# Reading a minibinder interface on a phosphopantetheine attachment site

The target is a phosphopantetheine attachment site from Streptosporangiaceae, possibly one domain of a larger protein.

Target sequence: MSKDLSQEKVVEGLTGFVRERFLSGDGTGFDEHTPLLAWGILTSLNSAILLNHIAREYGVAVPMERVDEVSFRDVRSIAAMICESAETTA

The starting design is a 90-residue minibinder: HSLKEKLEEKLIKEAEKAFKRFKRKFHRIAKELAELVKELKKKAKSKKEKKEYKKKKEDYEDVLNFMKNYFLKPPKDHPGNAKFWAALAQ

Computed backbone of the complex, before any changes:
């Protein structure tokens, strides 16, 4: 692993990624607790982009069983899952 | 044939239906994105146009990688997955 995978670092990285890639840099009101599905941020296309980003940036291949509404509710939930998976893989 | 087992079978079938709908939507997205990337490649001449092409090509590659990694396994035994896939398919 080439990066520190502390949960706060992952939260920061994912929040920035969502703002830039899915919100065109306009993240007014968006934070790590914002519900991704309810806000329309997490769509079919955006979920594929996000999962591939997670694999590239954090070295975590999210298993199909973890792709659910609890784990993907918001950025903080995703970050927790990433850190949990990195501990298991590592 | 307990009621528990019958309920589990119903939830699995509902998850399979939701996943099938999600796959159909995702195949449409992949097809549309492939055509867009092809058009952008032909027309990209300015720096701005080449950057747009590159960005959409990355989206397409993410879509292909997602299909490779997730479309071979149905989401068995994960009713929460079914709700998530159904939301994304809308």
């Amino acid at each position: 692993m080439s990066k520190d995978l502390s949960q706060e670092k992952v939260v920061e990285g994912l929040t920035g990624f969502v703002r830039e890639r899915f919100l065109s840099g306009d993240g007014t009101g968006f934070d790590e607790h914002t519900p991704l599905l309810a806000w329309g941020i997490l769509t079919s296309l955006n979920s594929a982009i996000l999962l591939n980003h997670i694999a590239r940036e954090y070295g975590v291949a999210v298993p199909m069983e973890r792709v659910d509404e609890v784990s993907f509710r918001d950025v903080r939930s995703i970050a927790a899952m990433i850190c949990e998976s990195a501990e298991t893989t590592a | 044939h307990s009621l528990k087992e019958k309920l589990e079978e119903k939830l699995i079938k509902e998850a399979e239906k939701a996943f099938k709908r999600f796959k159909r939507k995702f195949h449409r997205i992949a097809k549309e994105l492939a055509e867009l990337v092809k058009e952008l490649k032909k027309k990209a001449k300015s720096k701005k146009e080449k950057k747009e092409y590159k960005k959409k090509k990355e989206d397409y590659e993410d879509v292909l990688n997602f299909m490779k990694n997730y479309f071979l396994k149905p989401p068995k035994d994960h009713p929460g997955n079914a709700k998530f896939w159904a939301a994304l398919a809308q």

All structures and binding outcomes described here are computed predictions, not measurements.

Three binder helices meet the target. On helix 1, Phe22, Phe26 and Ile29 cover a patch formed by target Ser44, Leu45 and Ala48. On helix 2, Asp59 and Asp62 form salt bridges with target Arg21 and Arg56, respectively, while Phe66 and Tyr70 lie against target Leu51. Phe19, Tyr70, Pro75 and Trp85 gather around target Met64. A loop passes target Glu65 and leads into helix 3, where Phe84 nestles among target Leu37, Leu42, Val67 and Phe72.

Target residues are always labelled as such; all others belong to the binder. Each variant is made from, and compared with, the baseline, meaning the best design so far.

## 1. Phe22Trp

Phe22Trp is predicted to leave the stability of the complex about the same. Phe22, on helix 1, rests against target Ser44, whereas the larger tryptophan finds no lasting partner. A few contacts from the loop and helix 3 also disappear, at no evident cost. The starting design remains the baseline.

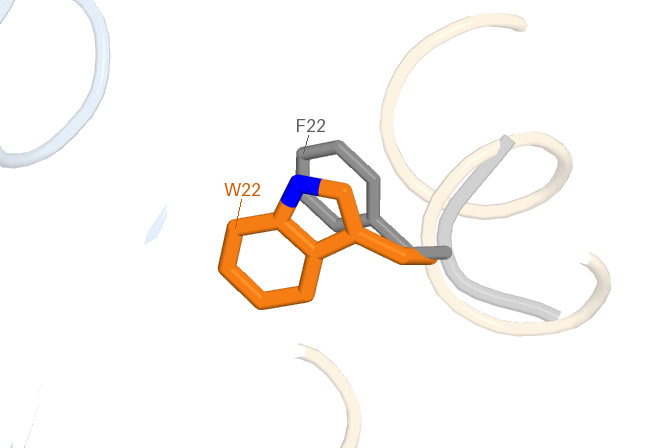
Phe22Trp, with the old binder laid onto the new pose and no target residue near enough to draw; close-ups show old side chains in gray, new ones in orange and target residues in blue. Throughout, dashed lines are the polar contacts of just the one model drawn; the text goes by what most predictions agree on, which may be fewer bonds.

## 2. Lys55Arg

Lys55Arg is predicted to stabilize the complex and is carried forward. The lysine on helix 2 has no steady contact, but arginine lies against target Arg21. Both are positive, yet flat guanidinium groups can stack, which may outweigh their repulsion.

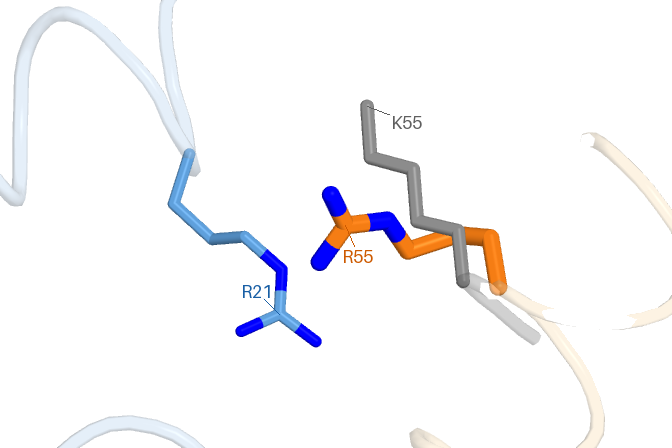
Lys55Arg beside target Arg21.

## 3. Asp62Asn/Val63Ala

Together, Asp62Asn/Val63Ala are predicted to destabilize the complex greatly, and neither is kept. In the baseline, Asp62 on helix 2 pairs with target Arg21 and hydrogen-bonds to target Asn52, while Val63 grazes target Leu45 and Ala48. The variant cannot be placed reliably on the target. Losing the negative charge is a plausible cause, though this pair does not separate the edits.

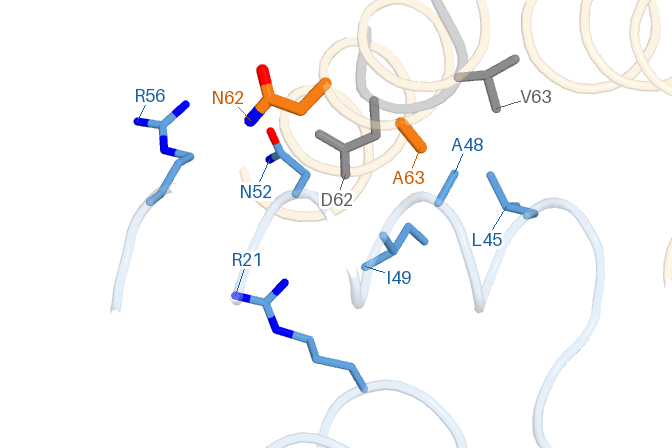
Asp62Asn/Val63Ala with target Arg21, Leu45, Ala48, Ile49, Asn52 and Arg56.

## 4. Phe26Asp/Leu88Phe

For Phe26Asp/Leu88Phe, the prediction is a strongly destabilized complex, so the baseline stands. Phe26 covers target Ser44 and Ala48, and Leu88 on helix 3 touches target Thr43. The variant has no dependable pose from which to read new contacts. Burying a charge at 26 or crowding a ring in at 88 could each be responsible.

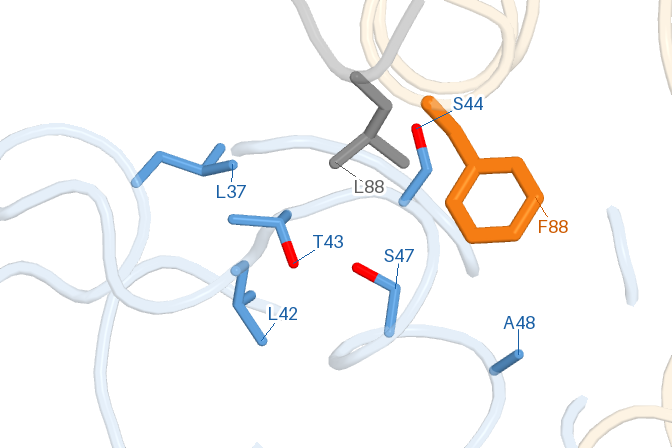
Leu88Phe with target Leu37, Leu42, Thr43 and Ser44 among the residues drawn.

## 5. Phe26Leu

Phe26Leu is predicted to stabilize the complex, giving a new baseline. Leucine keeps the contact with target Ser44 but gives up target Ala48. Elsewhere, Ile29 meets target Leu45, Glu58 pairs with target Arg21, and Leu88 reaches target Leu42. A smaller hydrophobic side chain may let the surrounding helices settle more comfortably.

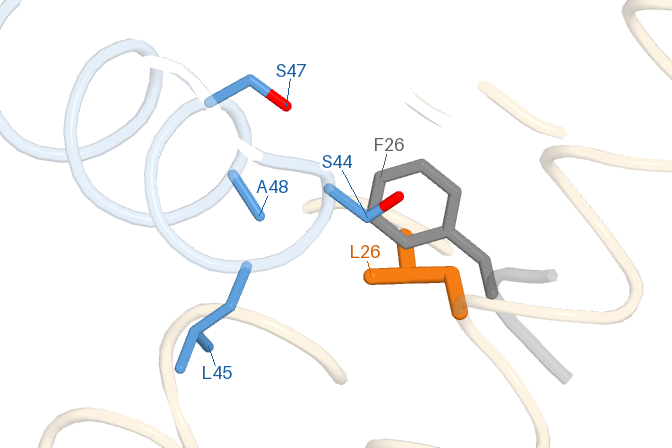
Phe26Leu with target Ser44, Leu45, Ser47 and Ala48.

## 6. Glu58Arg/Asn69Leu

The pair Glu58Arg/Asn69Leu is predicted to stabilize the complex, and both helix 2 edits are retained. Position 58 trades a salt bridge with target Arg21 for packing against it, despite the like charges. Asn69 has no regular partner, while leucine brushes target Asn52 and Ala55. Arg55 stops packing against target Arg21. These contacts do not readily explain the gain, and neither edit can be credited alone.

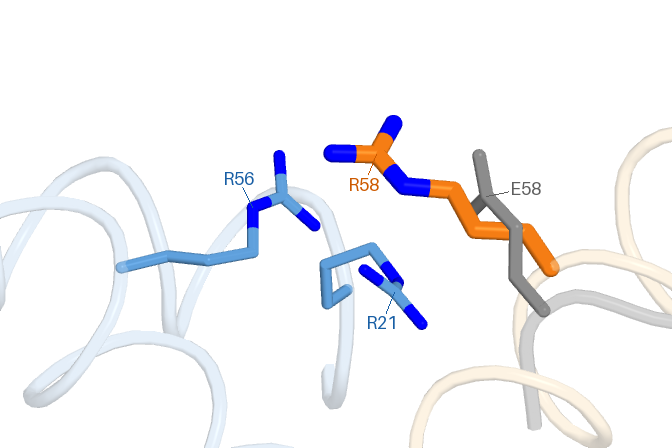
Glu58Arg with target Arg21 and Arg56.

## 7. Asp62His

Asp62His is predicted to destabilize the complex. Histidine still touches target Ile49 and hydrogen-bonds to target Asn52, even adding a bond to the backbone of target Ile49. However, it lacks the aspartate's salt bridges to target Arg21 and Arg56. Hydrogen bonds apparently cannot replace that charge pairing, and Asp62 stays.

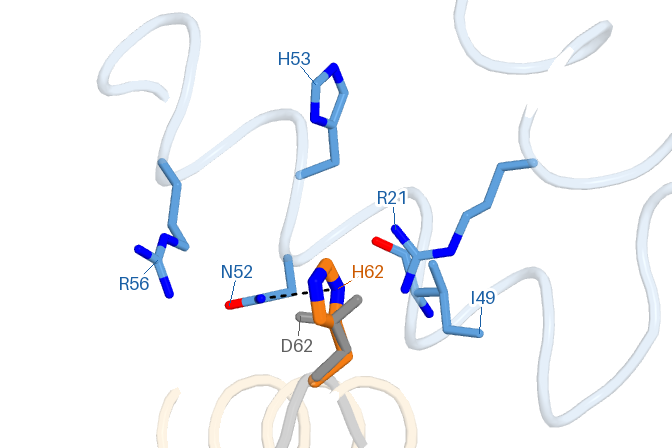
Asp62His among target Arg21, Ile49, Asn52, His53 and Arg56.

## 8. Leu26Tyr

With Leu26Tyr, the complex is predicted to be severely destabilized. Leucine sits against target Ser44 and Ala48 in the baseline; with tyrosine, no trustworthy arrangement emerges. Since phenylalanine is accommodated here in earlier designs, the hydroxyl may add too much length or polarity for a tight site. Leucine is kept.

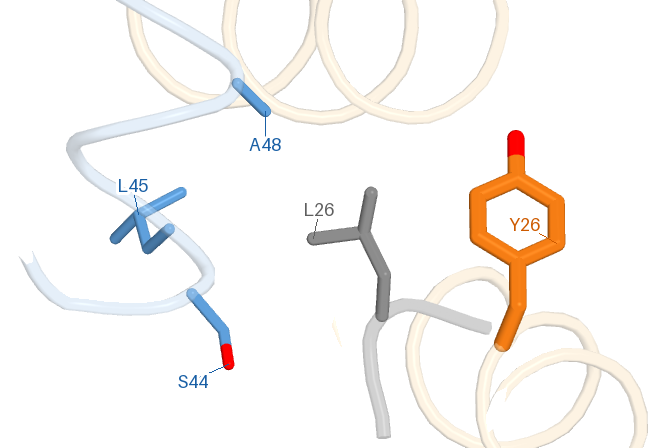
Leu26Tyr, laid onto the earlier design's pose, with target Ser44, Leu45 and Ala48.

## 9. Leu26Ile/Asp59Asn

Leu26Ile/Asp59Asn makes little difference to predicted stability and is not adopted. Isoleucine touches target Ser44 but not target Ala48. On helix 2, Asn59 replaces the salt bridge to target Arg21 with a hydrogen bond and loses contact with target Ile49. The charge at 59 seems dispensable, unless the two edits offset each other.

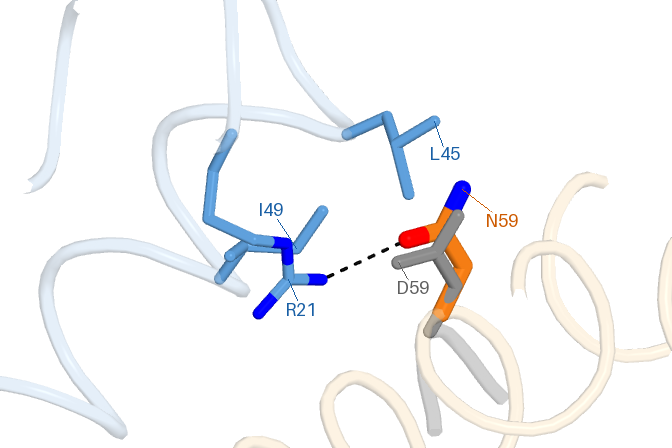
Asp59Asn with target Arg21, Leu45 and Ile49.

## 10. Asp77Leu

Asp77Leu is predicted to stabilize the complex and joins the baseline. The loop aspartate lies near target Glu65, another negative charge, while leucine makes no persistent contact. Relief of repulsion is the likely benefit. Nearby, His78 gains a hydrogen bond to the backbone of target Glu65, and Pro75 meets target Met64.

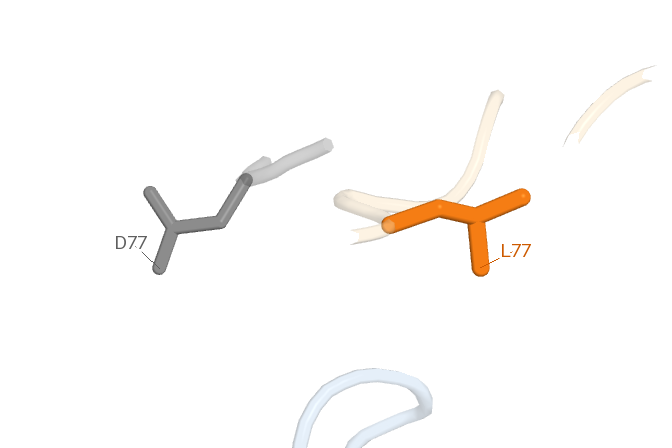
Asp77Leu, with the old binder laid onto the new pose and no target residue near enough to draw.

## 11. His78Gly

Predicted stability is essentially unchanged by His78Gly, so histidine stays. Glycine only skims target Glu65, losing the histidine's packing and hydrogen bond there. New hydrogen bonds from Lys76 and Asn81 to the target backbone may compensate, suggesting that this loop has more than one way to sit.

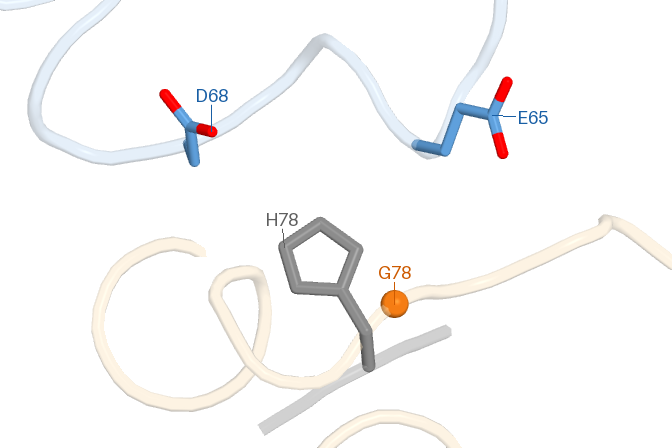
His78Gly with target Glu65 and Asp68.

## 12. Leu88Asn

Leu88Asn is predicted to destabilize the complex and is set aside. Asparagine preserves the backbone hydrogen bond to target Ser44 and adds a bond to target Ser47, but leucine's packing against target Leu42 and Thr43 is gone. Nonpolar contact appears more valuable here than another polar bond.

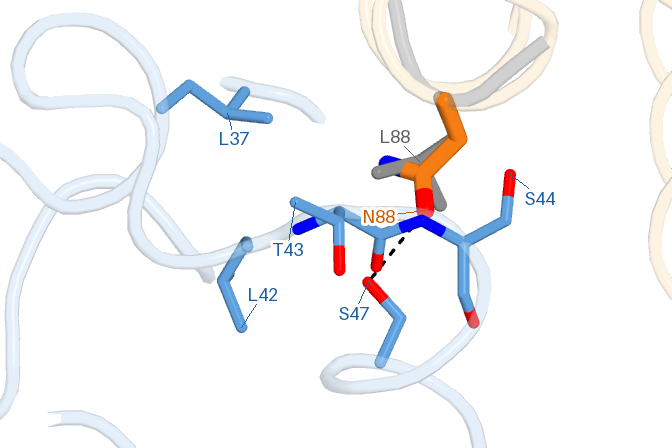
Leu88Asn with target Leu37, Leu42, Thr43, Ser44 and Ser47.

## 13. Arg58Tyr/Ala87Phe

In combination, Arg58Tyr/Ala87Phe are predicted to destabilize the complex; the baseline holds. Tyrosine makes only glancing contact with target Arg21, where arginine packs. On helix 3, Phe87 touches target Leu37 as alanine does, while neighbouring Leu88 loses target Leu42. Either looser contact at 58 or crowding at 87 could account for the result.

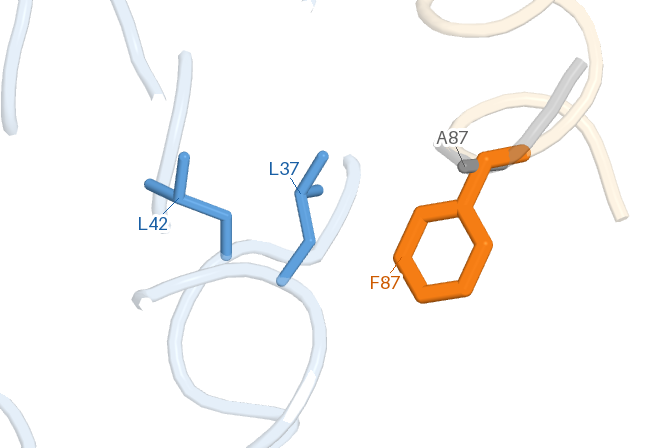
Ala87Phe beside target Leu37 and Leu42.

## 14. Phe22Lys

Phe22Lys is predicted to destabilize the complex, so phenylalanine remains. Lysine scarcely reaches target Ser44, which the ring covers. Lys25 and Leu88 also lose contacts with that serine, and Leu26 parts from target Ala48. A flexible, charged side chain probably supports this patch less well than an aromatic one.

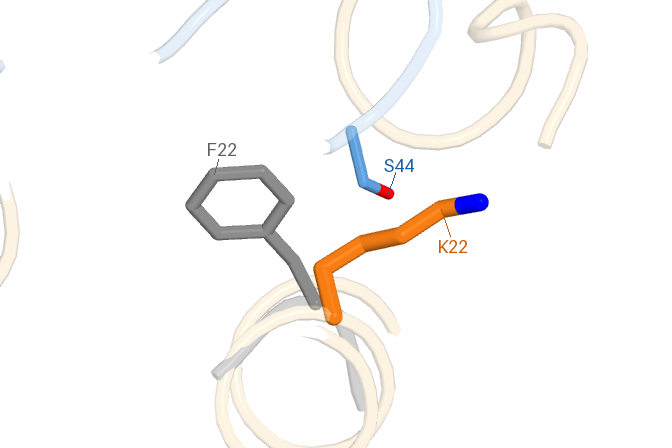
Phe22Lys beside target Ser44.

## 15. Asp62Asn

On its own, Asp62Asn is predicted to destabilize the complex greatly and is rejected. Both salt bridges, the hydrogen bond to target Asn52 and the packing against target Ile49 vanish, leaving faint contact with target Asn52 and Arg56. Asparagine is nearly the same size as aspartate, which points to charge as the key property. This edit could suffice to explain variant 3.

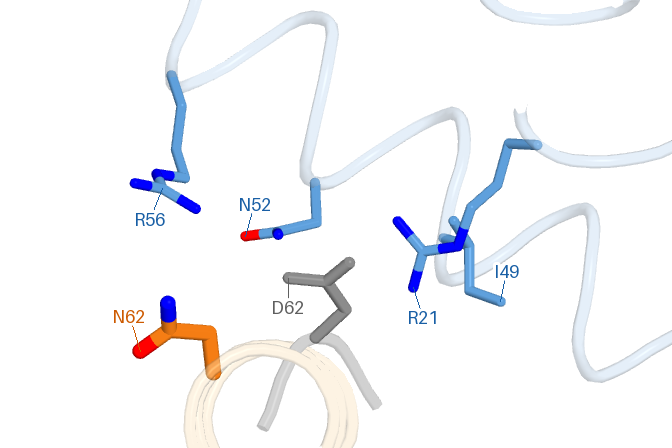
Asp62Asn with target Arg21, Ile49, Asn52 and Arg56.

## 16. Leu26Ile/Trp85Leu

Leu26Ile/Trp85Leu is predicted to stabilize the complex, and both edits carry forward. Ile26 keeps target Ser44 and releases target Ala48. On helix 3, Leu85 only brushes target Met64 and Val67, where tryptophan packs. Meanwhile, Phe19 and Leu77 gain contact with target Met64, and Tyr70 with target Leu51. Reduced bulk may let these residues close in, although neither edit is tested alone.

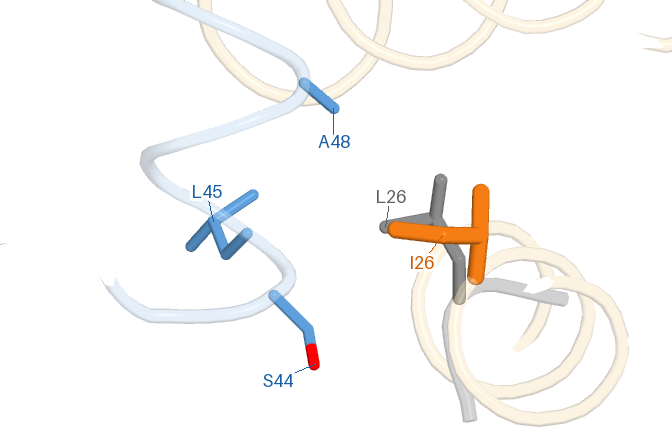
Leu26Ile with target Ser44, Leu45 and Ala48.

## 17. Asn81Arg

A destabilized complex is predicted for Asn81Arg, which is not kept. Asn81, on helix 3, hydrogen-bonds to the backbone of target Glu65 and Val67. Arginine keeps the first bond and gains a salt bridge to target Asp68, but loses the second, while Leu77, His78 and Phe84 each shed a contact. The short amide seems to fit this target loop better.

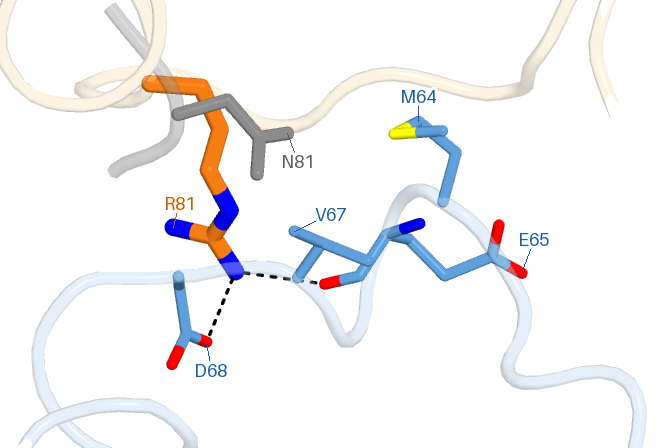
Asn81Arg with target Met64, Glu65, Val67 and Asp68.

## 18. His78Met/Ala89Thr

His78Met/Ala89Thr is predicted to neither stabilize nor destabilize the complex appreciably, leaving the baseline in place. Methionine still lies against target Glu65 but lacks histidine's hydrogen bond. Position 89, on helix 3, grazes target Ser44 with either side chain. As with glycine at 78, the loop appears tolerant.

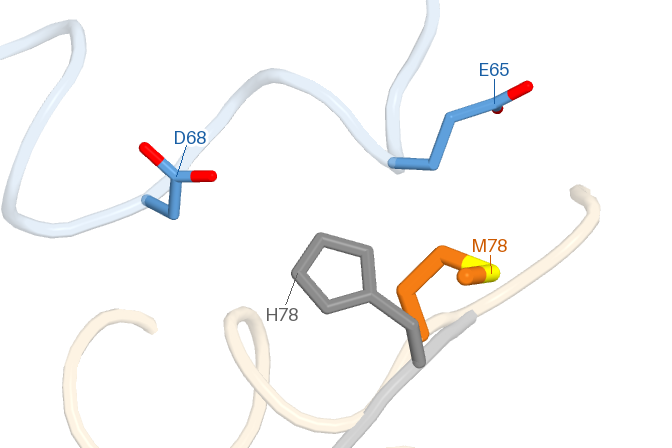
His78Met with target Glu65 and Asp68.

## 19. Phe19Tyr/Lys76Leu

Phe19Tyr/Lys76Leu leaves predicted stability about level and is not carried forward. Either ring at 19, on helix 1, rests on target Met64. In the loop, Leu76 turns a light touch on target Glu65 into packing and a hydrogen bond from its own backbone. Leu77 loses target Met64, perhaps cancelling that gain.

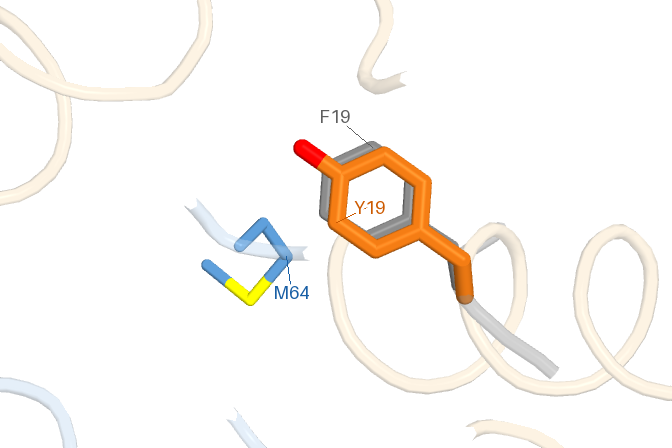
Phe19Tyr beside target Met64.

## The resulting design and what the target wants

The best design overall is variant 16: HSLKEKLEEKLIKEAEKAFKRFKRKIHRIAKELAELVKELKKKAKSKKEKKEYKRKKRDYEDVLNFMKLYFLKPPKLHPGNAKFLAALAQ

It carries Phe26Ile/Lys55Arg/Glu58Arg/Asn69Leu/Asp77Leu/Trp85Leu. Its complex is predicted to be far more stable than that of the starting design, and its interface is modelled with confidence.

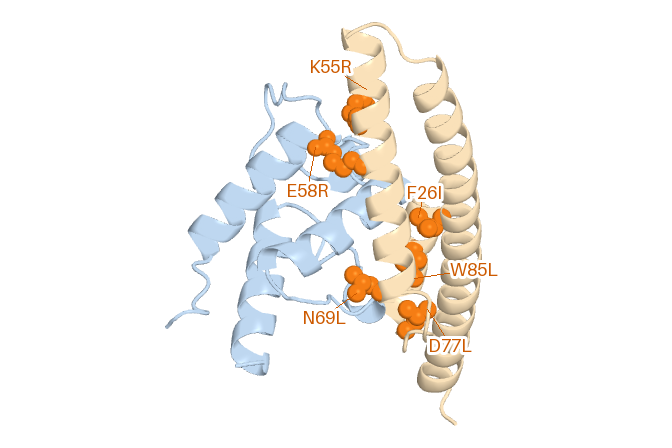
The whole final complex, with the target pale blue, the binder pale orange and side chains that differ from the start as orange spheres.

The predictions most clearly favor aspartate at binder position 62, pairing with target Arg21 and Arg56. Around target Ser44, they favor an aromatic residue at 22, leucine or isoleucine at 26, and leucine at 88. Arginine at 55 is favored despite the nearby target Arg21, while the support for Arg58, Leu69 and Leu85 comes only from paired edits. Along the stretch from target Met64 to Val67, the preference is for an uncharged residue such as leucine at 77 and a short amide at 81; position 78 is permissive. Phe66, Tyr70 and Phe84 supply broad hydrophobic contact, though no variant tests them.

The predictions argue against neutralizing position 62, placing tyrosine at 26, lysine at 22 or an acid near target Glu65, and trading a close fit at 81 or 88 for a new polar bond.